Researcher: The target is a thioredoxin domain-containing protein from Thermoprotei, possibly one domain of a longer chain. Here are its sequence and that of the starting minibinder, 64 residues long.

Target: MKILRGYGVVRRIASLIAKIFKLVRARGTYAENGVYIWKEGRYVKQNIDREKELFSNADYYLIYFHNNLCPSCRKFYPLFENALKSVGNEFTRILHIKVVCDWFTTKCTDPVARKLFMLFNVTATPKLLLVKIGLDGSIHVVRDIIDDLGTSIFSHEHISRALINLTGKNVSGIGGEEPR

Starting binder: MMSDEELIEEFKELHENGGLSKDSPEFQELLEGLKEELDPEEFEHMKQHILYLMDNGIPPYYIF

Computed backbone of the complex, before any changes:
């Protein structure tokens, strides 16, 4: 017996969403779970055993949390990466970190990436946090960039402006060369 | 047969006509449809994702 009564546009939309989620899931396992640091115009995967190894060489960290199976991450990341490239190396006082899991802590094959999702209580992605490490090693979330962007999360211009603001006013004492 | 692009346009229209809110019958029907198509873990994660978009004022059809 098949129940087809009440099949409408909303149910067909649900089927399309499920289809897209499954396609993203297949491609999502394509990207290696792990922790990446921005070096010379790209994120480079790190071979580290503990998250504390990340927080030793800078006062500020810009941490992007990515789920491979998240459609919004798929849309956000290329815009964010392009904006990051266009601002250039003026972020030398901010260490740029990307944390990749397939789907939050429940589908994460890298223990350090999983720990970072837990440590920062990441319950939604994309997530982009400016973090300061105190002299005592304490972790302070200074800014949630996604919250700042709000409805402009998929705007290259607004993402770029948010990043530029980090290089100047909001991290005072960063005297740097302007991006080229 | 309705194309993927046609379904996306219908979803956009549903949202812009105010038919997608957390308490709307259309949203509950969407969740029921997802629940039928996804295993329980997949369903919960997709539900949370759509709620994230809605809570941040991002149109939910941006999942496409």
């Amino acid at each position: 017996m098949k129940i087809l009564r009440g099949y409408g546009v909303v149910r067909r939309i649900a089927s399309l969403i499920a289809k897209i989620f499954k396609l993203v899931r297949a491609r999502g396992t394509y990207a290696e779970n792990g922790v990446y640091i921005w070096k010379e115009g790209r994120y480079v995967k790190q071979n580290i055993d503990r998250e504390k190894e990340l927080f030793s060489n800078a006062d500020y960290y810009l941490i992007y949390f990515h789920n491979n199976l998240c459609p919004s991450c798929r849309k956000f990341y290329p815009l964010f990466e392009n904006a990051l490239k266009s601002v250039g190396n003026e972020f030398t006082r901010i260490l740029h970190i990307k944390v990749v899991c397939d789907w939050f802590t429940t589908k994460c094959t890298d223990p350090v990436a999983r720990k970072l999702f837990m440590l920062f209580n990441v319950t939604a992605t994309p997530k982009l946090l400016l973090v300061k490490i105190g002299l005592d090693g304490s972790i302070h979330v200074v800014r949630d960039i996604i919250d700042d962007l709000g409805t402009s999360i998929f705007s290259h211009e607004h993402i770029s402006r948010a990043l530029i603001n980090l290089t100047g006013k909001n991290v005072s004492g960063i005297g740097g060369e302007e991006p080229r | 047969m309705m194309s993927d692009e046609e379904l996306i346009e219908e979803f956009k229209e549903l949202h812009e006509n105010g038919g997608l809110s957390k308490d709307s019958p259309e949203f509950q029907e969407l969740l029921e449809g997802l629940k039928e198509e996804l295993d329980p873990e997949e369903f919960e994660h997709m539900k949370q994702h759509i709620l994230y978009l809605m809570d941040n004022g991002i149109p939910p059809y941006y999942i496409f």

How does this design sit?

Modeller: Its three helices and C-terminal tail lie mainly against target helix residues 7 to 25, a surface of greasy side chains edged with positive charge. Binder Phe11, Leu30, Leu34 and Met46 cover the greasy part, around target Ile13, Ala14, Ile17 and Phe21. Around them, binder acids pair with target bases: Asp4 with Lys19, Glu29 and Glu36 with Arg11, Glu42 with Arg25. Structures and binding changes alike are computed here; none has been measured.

Researcher: The first step combines Glu37→Met, Asn56→Val and Gly57→Leu. What do the old residues do?

Modeller: Glu37, on helix 2, hydrogen-bonds to target Ser15, lies against Ser15 and Ala18, and bonds through its own backbone to target Lys22. Asn56 and Gly57, near the end of helix 3, only graze the target around Thr151. With all three replaced, the design is predicted to bind far more weakly, and the baseline stays. The model finds no trustworthy placement, so new contacts can't be read. Methionine lacks the acid that faced Ser15, which may contribute, but the three replacements can't be separated.

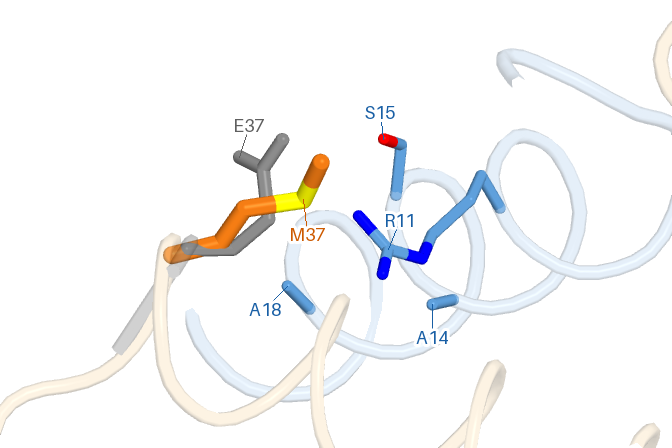
Glu37→Met, with the old side chain in gray, the new one in orange and target Arg11, Ala14, Ser15 and Ala18 in blue. Throughout, dashed lines are the polar contacts of just the one model drawn; the text counts only contacts that most of the models share.

Researcher: Next, from the same baseline, come Leu7→Met, Leu34→Met and Glu36→Ile. What is at stake?

Modeller: Leu7 on helix 1 rests on target Arg12 and Leu16. On helix 2, Leu34 covers Ala14 and Ile17, while Glu36 forms a salt bridge with Arg11. Together, the replacements make the modelled interaction weaker, so the baseline is unchanged. Again the pose is too uncertain to show what the new side chains touch. Isoleucine can't pair with Arg11's charge, a plausible part of the loss, though the methionines may share it.

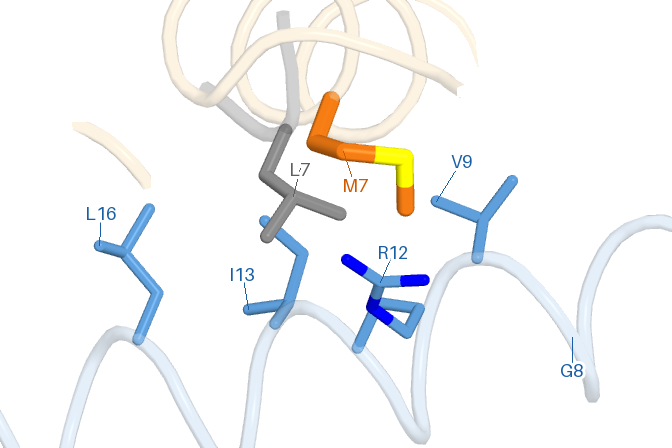
Leu7→Met, with target Gly8, Val9, Arg12, Ile13 and Leu16.

Researcher: Now Gly19→Lys, in a loop, with Phe64→Leu at the C-terminus?

Modeller: Gly19 has no steady contact with the target; Phe64 lies on target Leu16, Ile17 and Ile20. This pair is predicted to bind more tightly and becomes the new baseline. Lys19 of the binder still touches nothing steadily. Leu64 keeps Leu16 and Ile17 but gives up Ile20, while binder Leu7 now also reaches target Ile13. A smaller greasy side chain evidently still suits this patch, but the contacts don't fully explain the gain or say which replacement earns it.

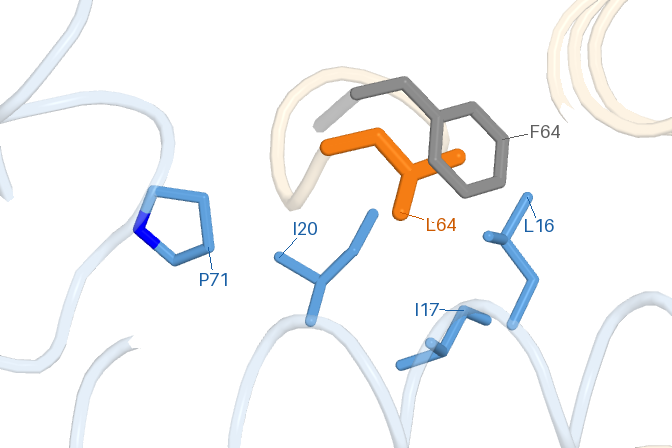
Phe64→Leu, with target Leu16, Ile17, Ile20 and Pro71.

Researcher: With those two in place, what about Leu53→Met on helix 3?

Modeller: Leu53 has no steady partner on the target. The modelled interaction holds level, and the baseline stays as it was. Met53 finds no steady partner either. Elsewhere, binder His49 gains contact with target Lys107, and binder Glu10 loses a salt bridge to target Arg5. Exchanging one greasy side chain for another away from the target probably matters little.

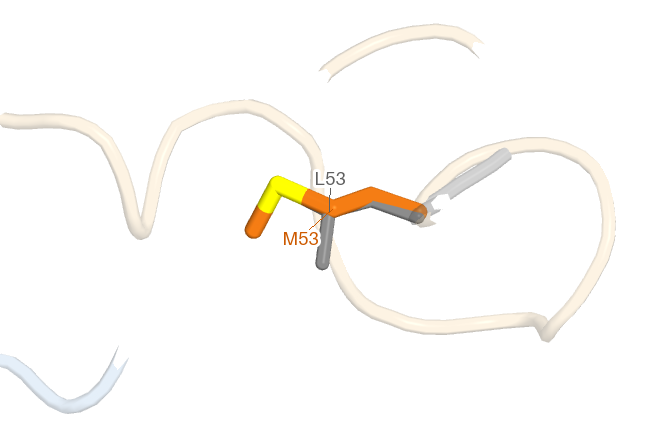
Leu53→Met, where no target residue is close enough to be drawn.

Researcher: Then Asp4→Tyr and Ile8→Met, both on helix 1?

Modeller: Asp4 rests on target Leu16 and forms a salt bridge with Lys19; Ile8 just grazes Leu16. Predicted binding is about the same, so neither replacement is carried forward. Tyr4 stays on Leu16 but loses the Lys19 bridge, and Met8 has no steady contact. Binder Leu7 also lets go of Ile13, and Glu10 of Arg5. Tyrosine's large ring may make up for the missing charge by covering Leu16.

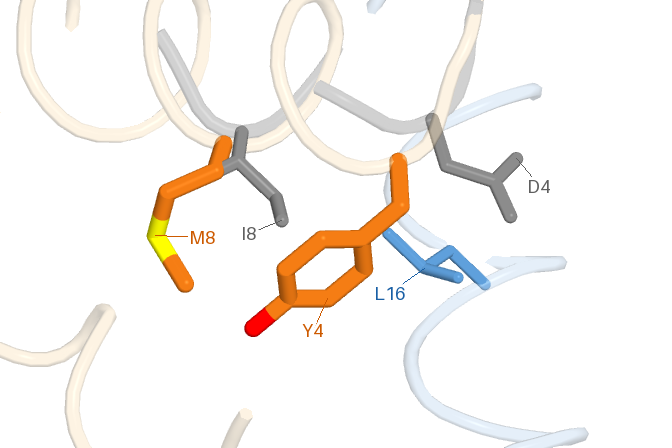
Asp4→Tyr and Ile8→Met, with target Leu16.

Researcher: Leu38→Trp puts a much larger side chain in the loop after helix 2. What does leucine do there?

Modeller: It sits on target Ala18 and Phe21. The replacement is predicted to bind more weakly, leaving the baseline in place. Trp38 keeps both contacts and adds Ile17, and binder Ile8 gains Leu16. Against that, binder Leu30 loses Ile13, Glu37 loses its backbone hydrogen bond to Lys22, and Glu10 loses Arg5. The extra bulk may disturb neighbouring contacts worth more than the one it adds.

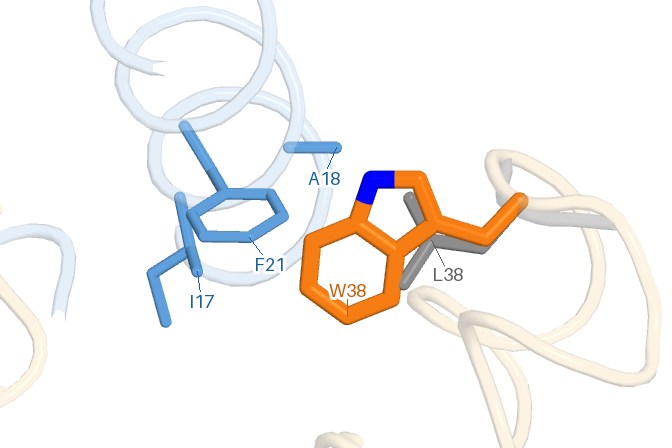
Leu38→Trp, with target Ile17, Ala18 and Phe21.

Researcher: And Glu32→Ile, on helix 2?

Modeller: Glu32 only skims target Arg11. There is no real change in the modelled interaction, and the baseline keeps its glutamate. Ile32 does make firmer contact with Arg11, but it can't answer that residue's positive charge, which may be why the added contact brings no benefit.

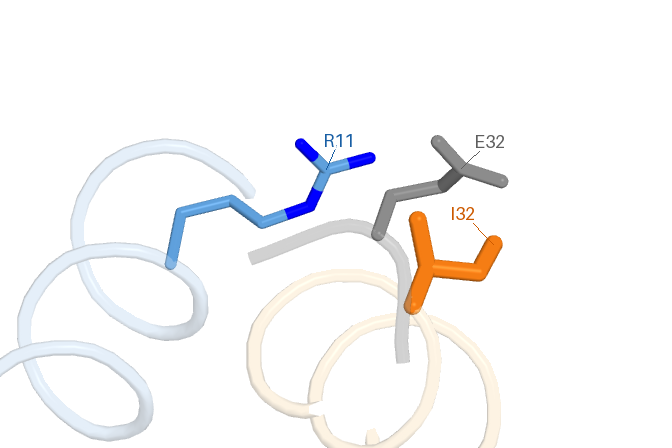
Glu32→Ile, with target Arg11.

Researcher: Glu10→Trp is next, on helix 1. What does Glu10 hold?

Modeller: It lies on target Val9 and forms a salt bridge with Arg5. With tryptophan there, the modelled interaction gets weaker, and the baseline stands. Trp10 keeps Val9 and picks up Ile3, both greasy, but can't pair with Arg5. That loss alone is a doubtful explanation, since the same bridge vanished in two steps where predicted binding held level. The contacts leave the cause open.

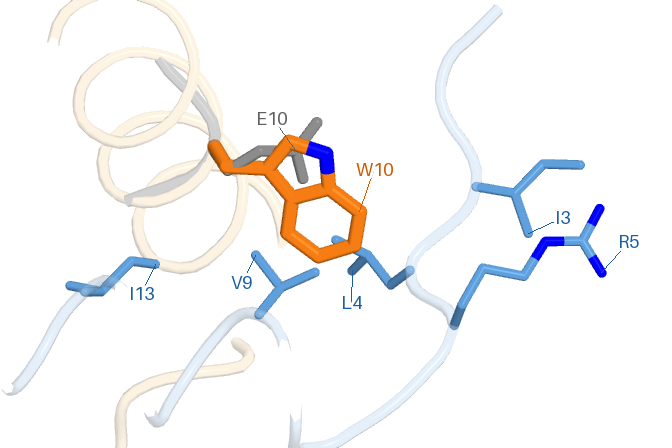
Glu10→Trp, with target Ile3, Leu4, Arg5, Val9 and Ile13.

Researcher: Now three together: Gln48→Glu, Leu53→Met again, and Ile63→Val in the tail?

Modeller: Gln48 and Leu53 have no steady contacts, while Ile63 rests on target Ile17. The trio is predicted to bind more tightly and becomes the baseline. Glu48 forms a salt bridge with target Lys107, Met53 lightly touches Leu69, and Val63 stays on Ile17. The Glu10 bridge to Arg5 is lost. Opposite charges meeting at Lys107 are a likely contributor. Leu53→Met alone changed little earlier, but the other two aren't separated.

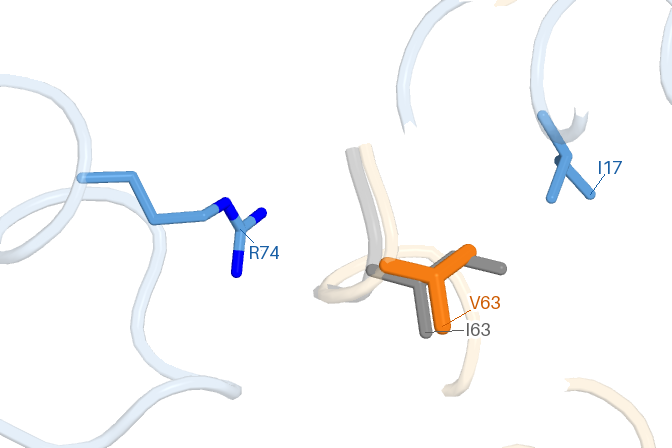
Ile63→Val, with target Ile17 and Arg74.

Researcher: From that baseline, Leu7→Gln and Gly33→Ala?

Modeller: Leu7 now sits on target Arg12 and Ile13; Gly33, on helix 2, skims Arg11 and Ala14. The pair makes the modelled interaction weaker, so the baseline remains. Gln7 merely brushes Arg12, Ile13 and Leu16, whereas Ala33 rests on Arg11. Binder Met2 and Glu10 both gain Arg12, the latter by a salt bridge, but His49 loses its hydrogen bond and contact with Tyr30. Polar glutamine probably suits the greasy spot less well than leucine, though alanine's share is unknown.

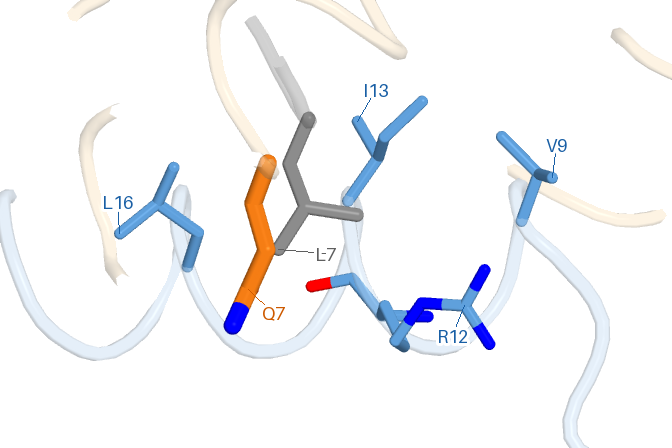
Leu7→Gln, with target Val9, Arg12, Ile13 and Leu16.

Researcher: His49 itself is replaced next: His49→Gln. What does histidine do?

Modeller: On helix 3, it hydrogen-bonds to target Tyr30 and lies against Tyr30 and Leu69. Predicted binding barely moves, and histidine stays in the baseline. Gln49 reproduces all those contacts, and binder His45 gains Phe21. Both side chains are polar and can hydrogen-bond, which fits the level result.

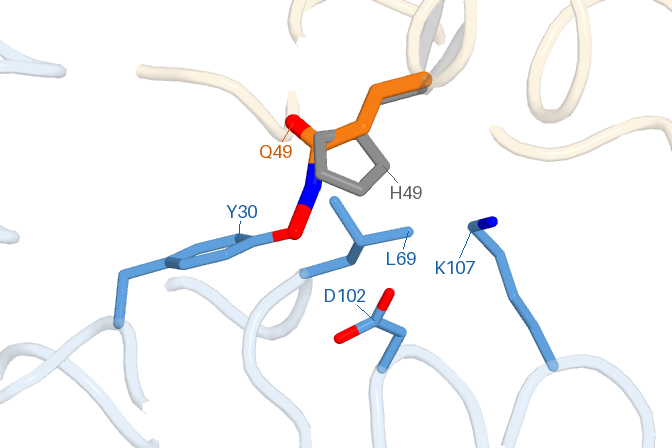
His49→Gln, with target Tyr30, Leu69, Asp102 and Lys107.

Researcher: What of Gly33→Ile, Glu37→Tyr and Leu38→Trp in one step?

Modeller: Gly33 skims target Arg11 and Ala14; Glu37 holds Ser15, Ala18 and, through its backbone, Lys22; Leu38 rests on Ala18. The combination is predicted to bind far more weakly, and the baseline is kept. Ile33 gains Val10, Arg11 and Ala14, and Trp38 spans Ile17, Ala18 and Phe21. Tyr37 still touches Ser15 and Ala18 but loses both hydrogen bonds, and binder Glu29 loses its salt bridge to Arg11. Added bulk may come at the expense of these polar links, though no single replacement can be blamed.

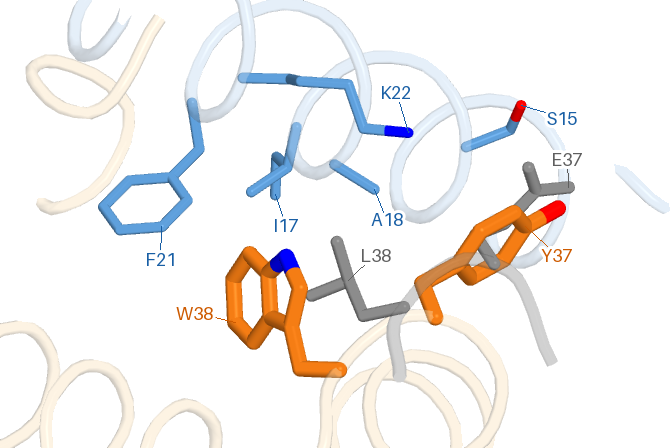
Glu37→Tyr and Leu38→Trp, with target Ser15, Ile17, Ala18, Phe21 and Lys22.

Researcher: Next, three acidic positions change: Asp4→Glu, Glu42→Gln and Glu48→Ile.

Modeller: Asp4 pairs with target Lys19, Glu42 with Arg25 while resting on Phe21, and Glu48 with Lys107. Once they change, the modelled interaction becomes far weaker, and the baseline holds. No dependable pose emerges to show new contacts. Asp4→Glu keeps its charge, but the other two give up negative charge opposite basic residues, a reasonable suspect that this step can't isolate.

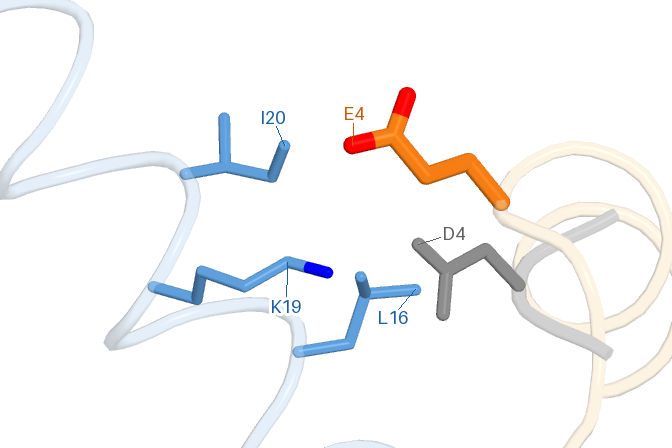
Asp4→Glu, with target Leu16, Lys19 and Ile20.

Researcher: And Asp4→Arg, Leu34→Met and Glu42→Tyr?

Modeller: The old roles are Asp4 with target Lys19 and Leu16, Leu34 on Ala14 and Ile17, and Glu42 with Arg25 and Phe21. This set, too, is predicted to bind far more weakly, so the baseline is retained. The placement is again unreliable. Arg4 would bring positive charge towards Lys19, and Tyr42 has no charge for Arg25. Either could hurt, and the methionine may add to it.

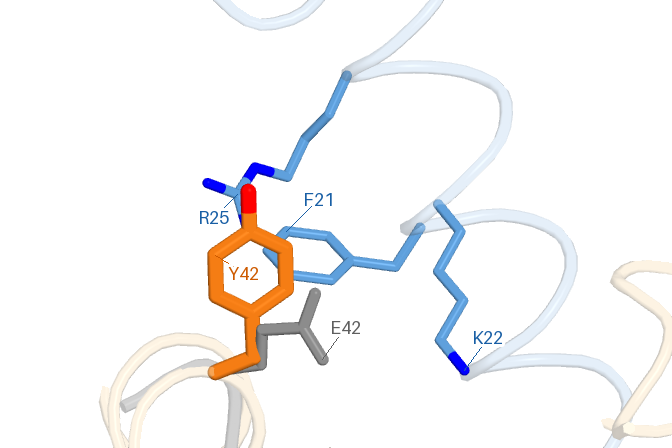
Glu42→Tyr, with target Phe21, Lys22 and Arg25.

Researcher: Then His45→Gln, on helix 3?

Modeller: In the baseline, His45 only skims target Phe21. Glutamine is predicted to bind more tightly and becomes the new baseline. Gln45 settles against Phe21, and its flexible chain may cover that ring better. This replacement stands alone, so the predicted gain belongs to it.

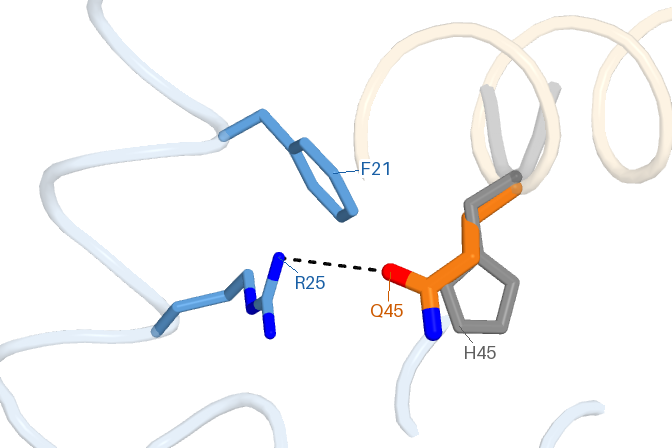
His45→Gln, with target Phe21 and Arg25.

Researcher: So which design is best overall, and how does it compare with the start?

Modeller: This latest baseline is the best. It carries Gly19→Lys, His45→Gln, Gln48→Glu, Leu53→Met, Ile63→Val and Phe64→Leu, and is predicted to bind far more tightly than the starting design.

Best binder: MMSDEELIEEFKELHENGKLSKDSPEFQELLEGLKEELDPEEFEQMKEHILYMMDNGIPPYYVL

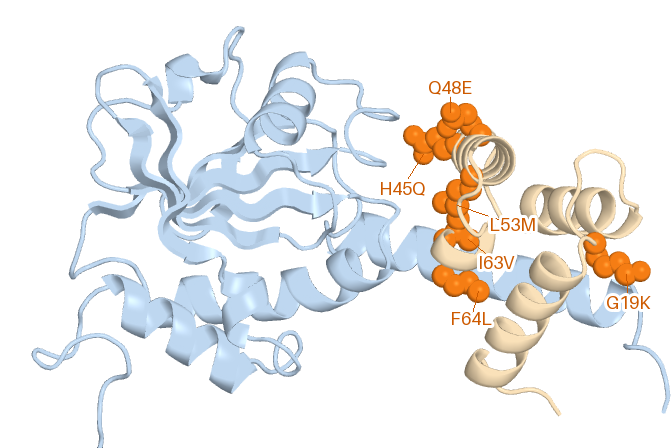
The whole complex, target in pale blue and binder in pale orange, with the side chains that differ from the start as orange spheres.

Researcher: What does this target want from a binder?

Modeller: The predictions favor a greasy core with an acidic rim. Binder Phe11, Leu30, Leu34 and Met46 cover target Ile13, Ala14, Ile17 and Phe21, helped by Val63 and Leu64 in the tail. Leucine looks best at position 7, though methionine and glutamine were tried there only in company. At 38, leucine is preferred to tryptophan, which weakens predicted binding on its own.

Around the core, acids suit the target's bases: Glu29, Glu32 and Glu36 near Arg11, Glu42 near Arg25, Glu48 near Lys107. Not every charge is essential: Asp4→Tyr, alongside Ile8→Met, and Glu32→Ile each leave predicted binding level. Glu37 seems worth keeping for Ser15, since both steps that replace it fare far worse, though always with other changes. Position 49 accepts histidine or glutamine, and 45 favors glutamine.

What to avoid, on these predictions, is bulk for its own sake: tryptophan at 10 or 38 gains contacts yet weakens the modelled interaction. Stripping several acids from the rim at once also looks risky, though those steps never isolate a single cause.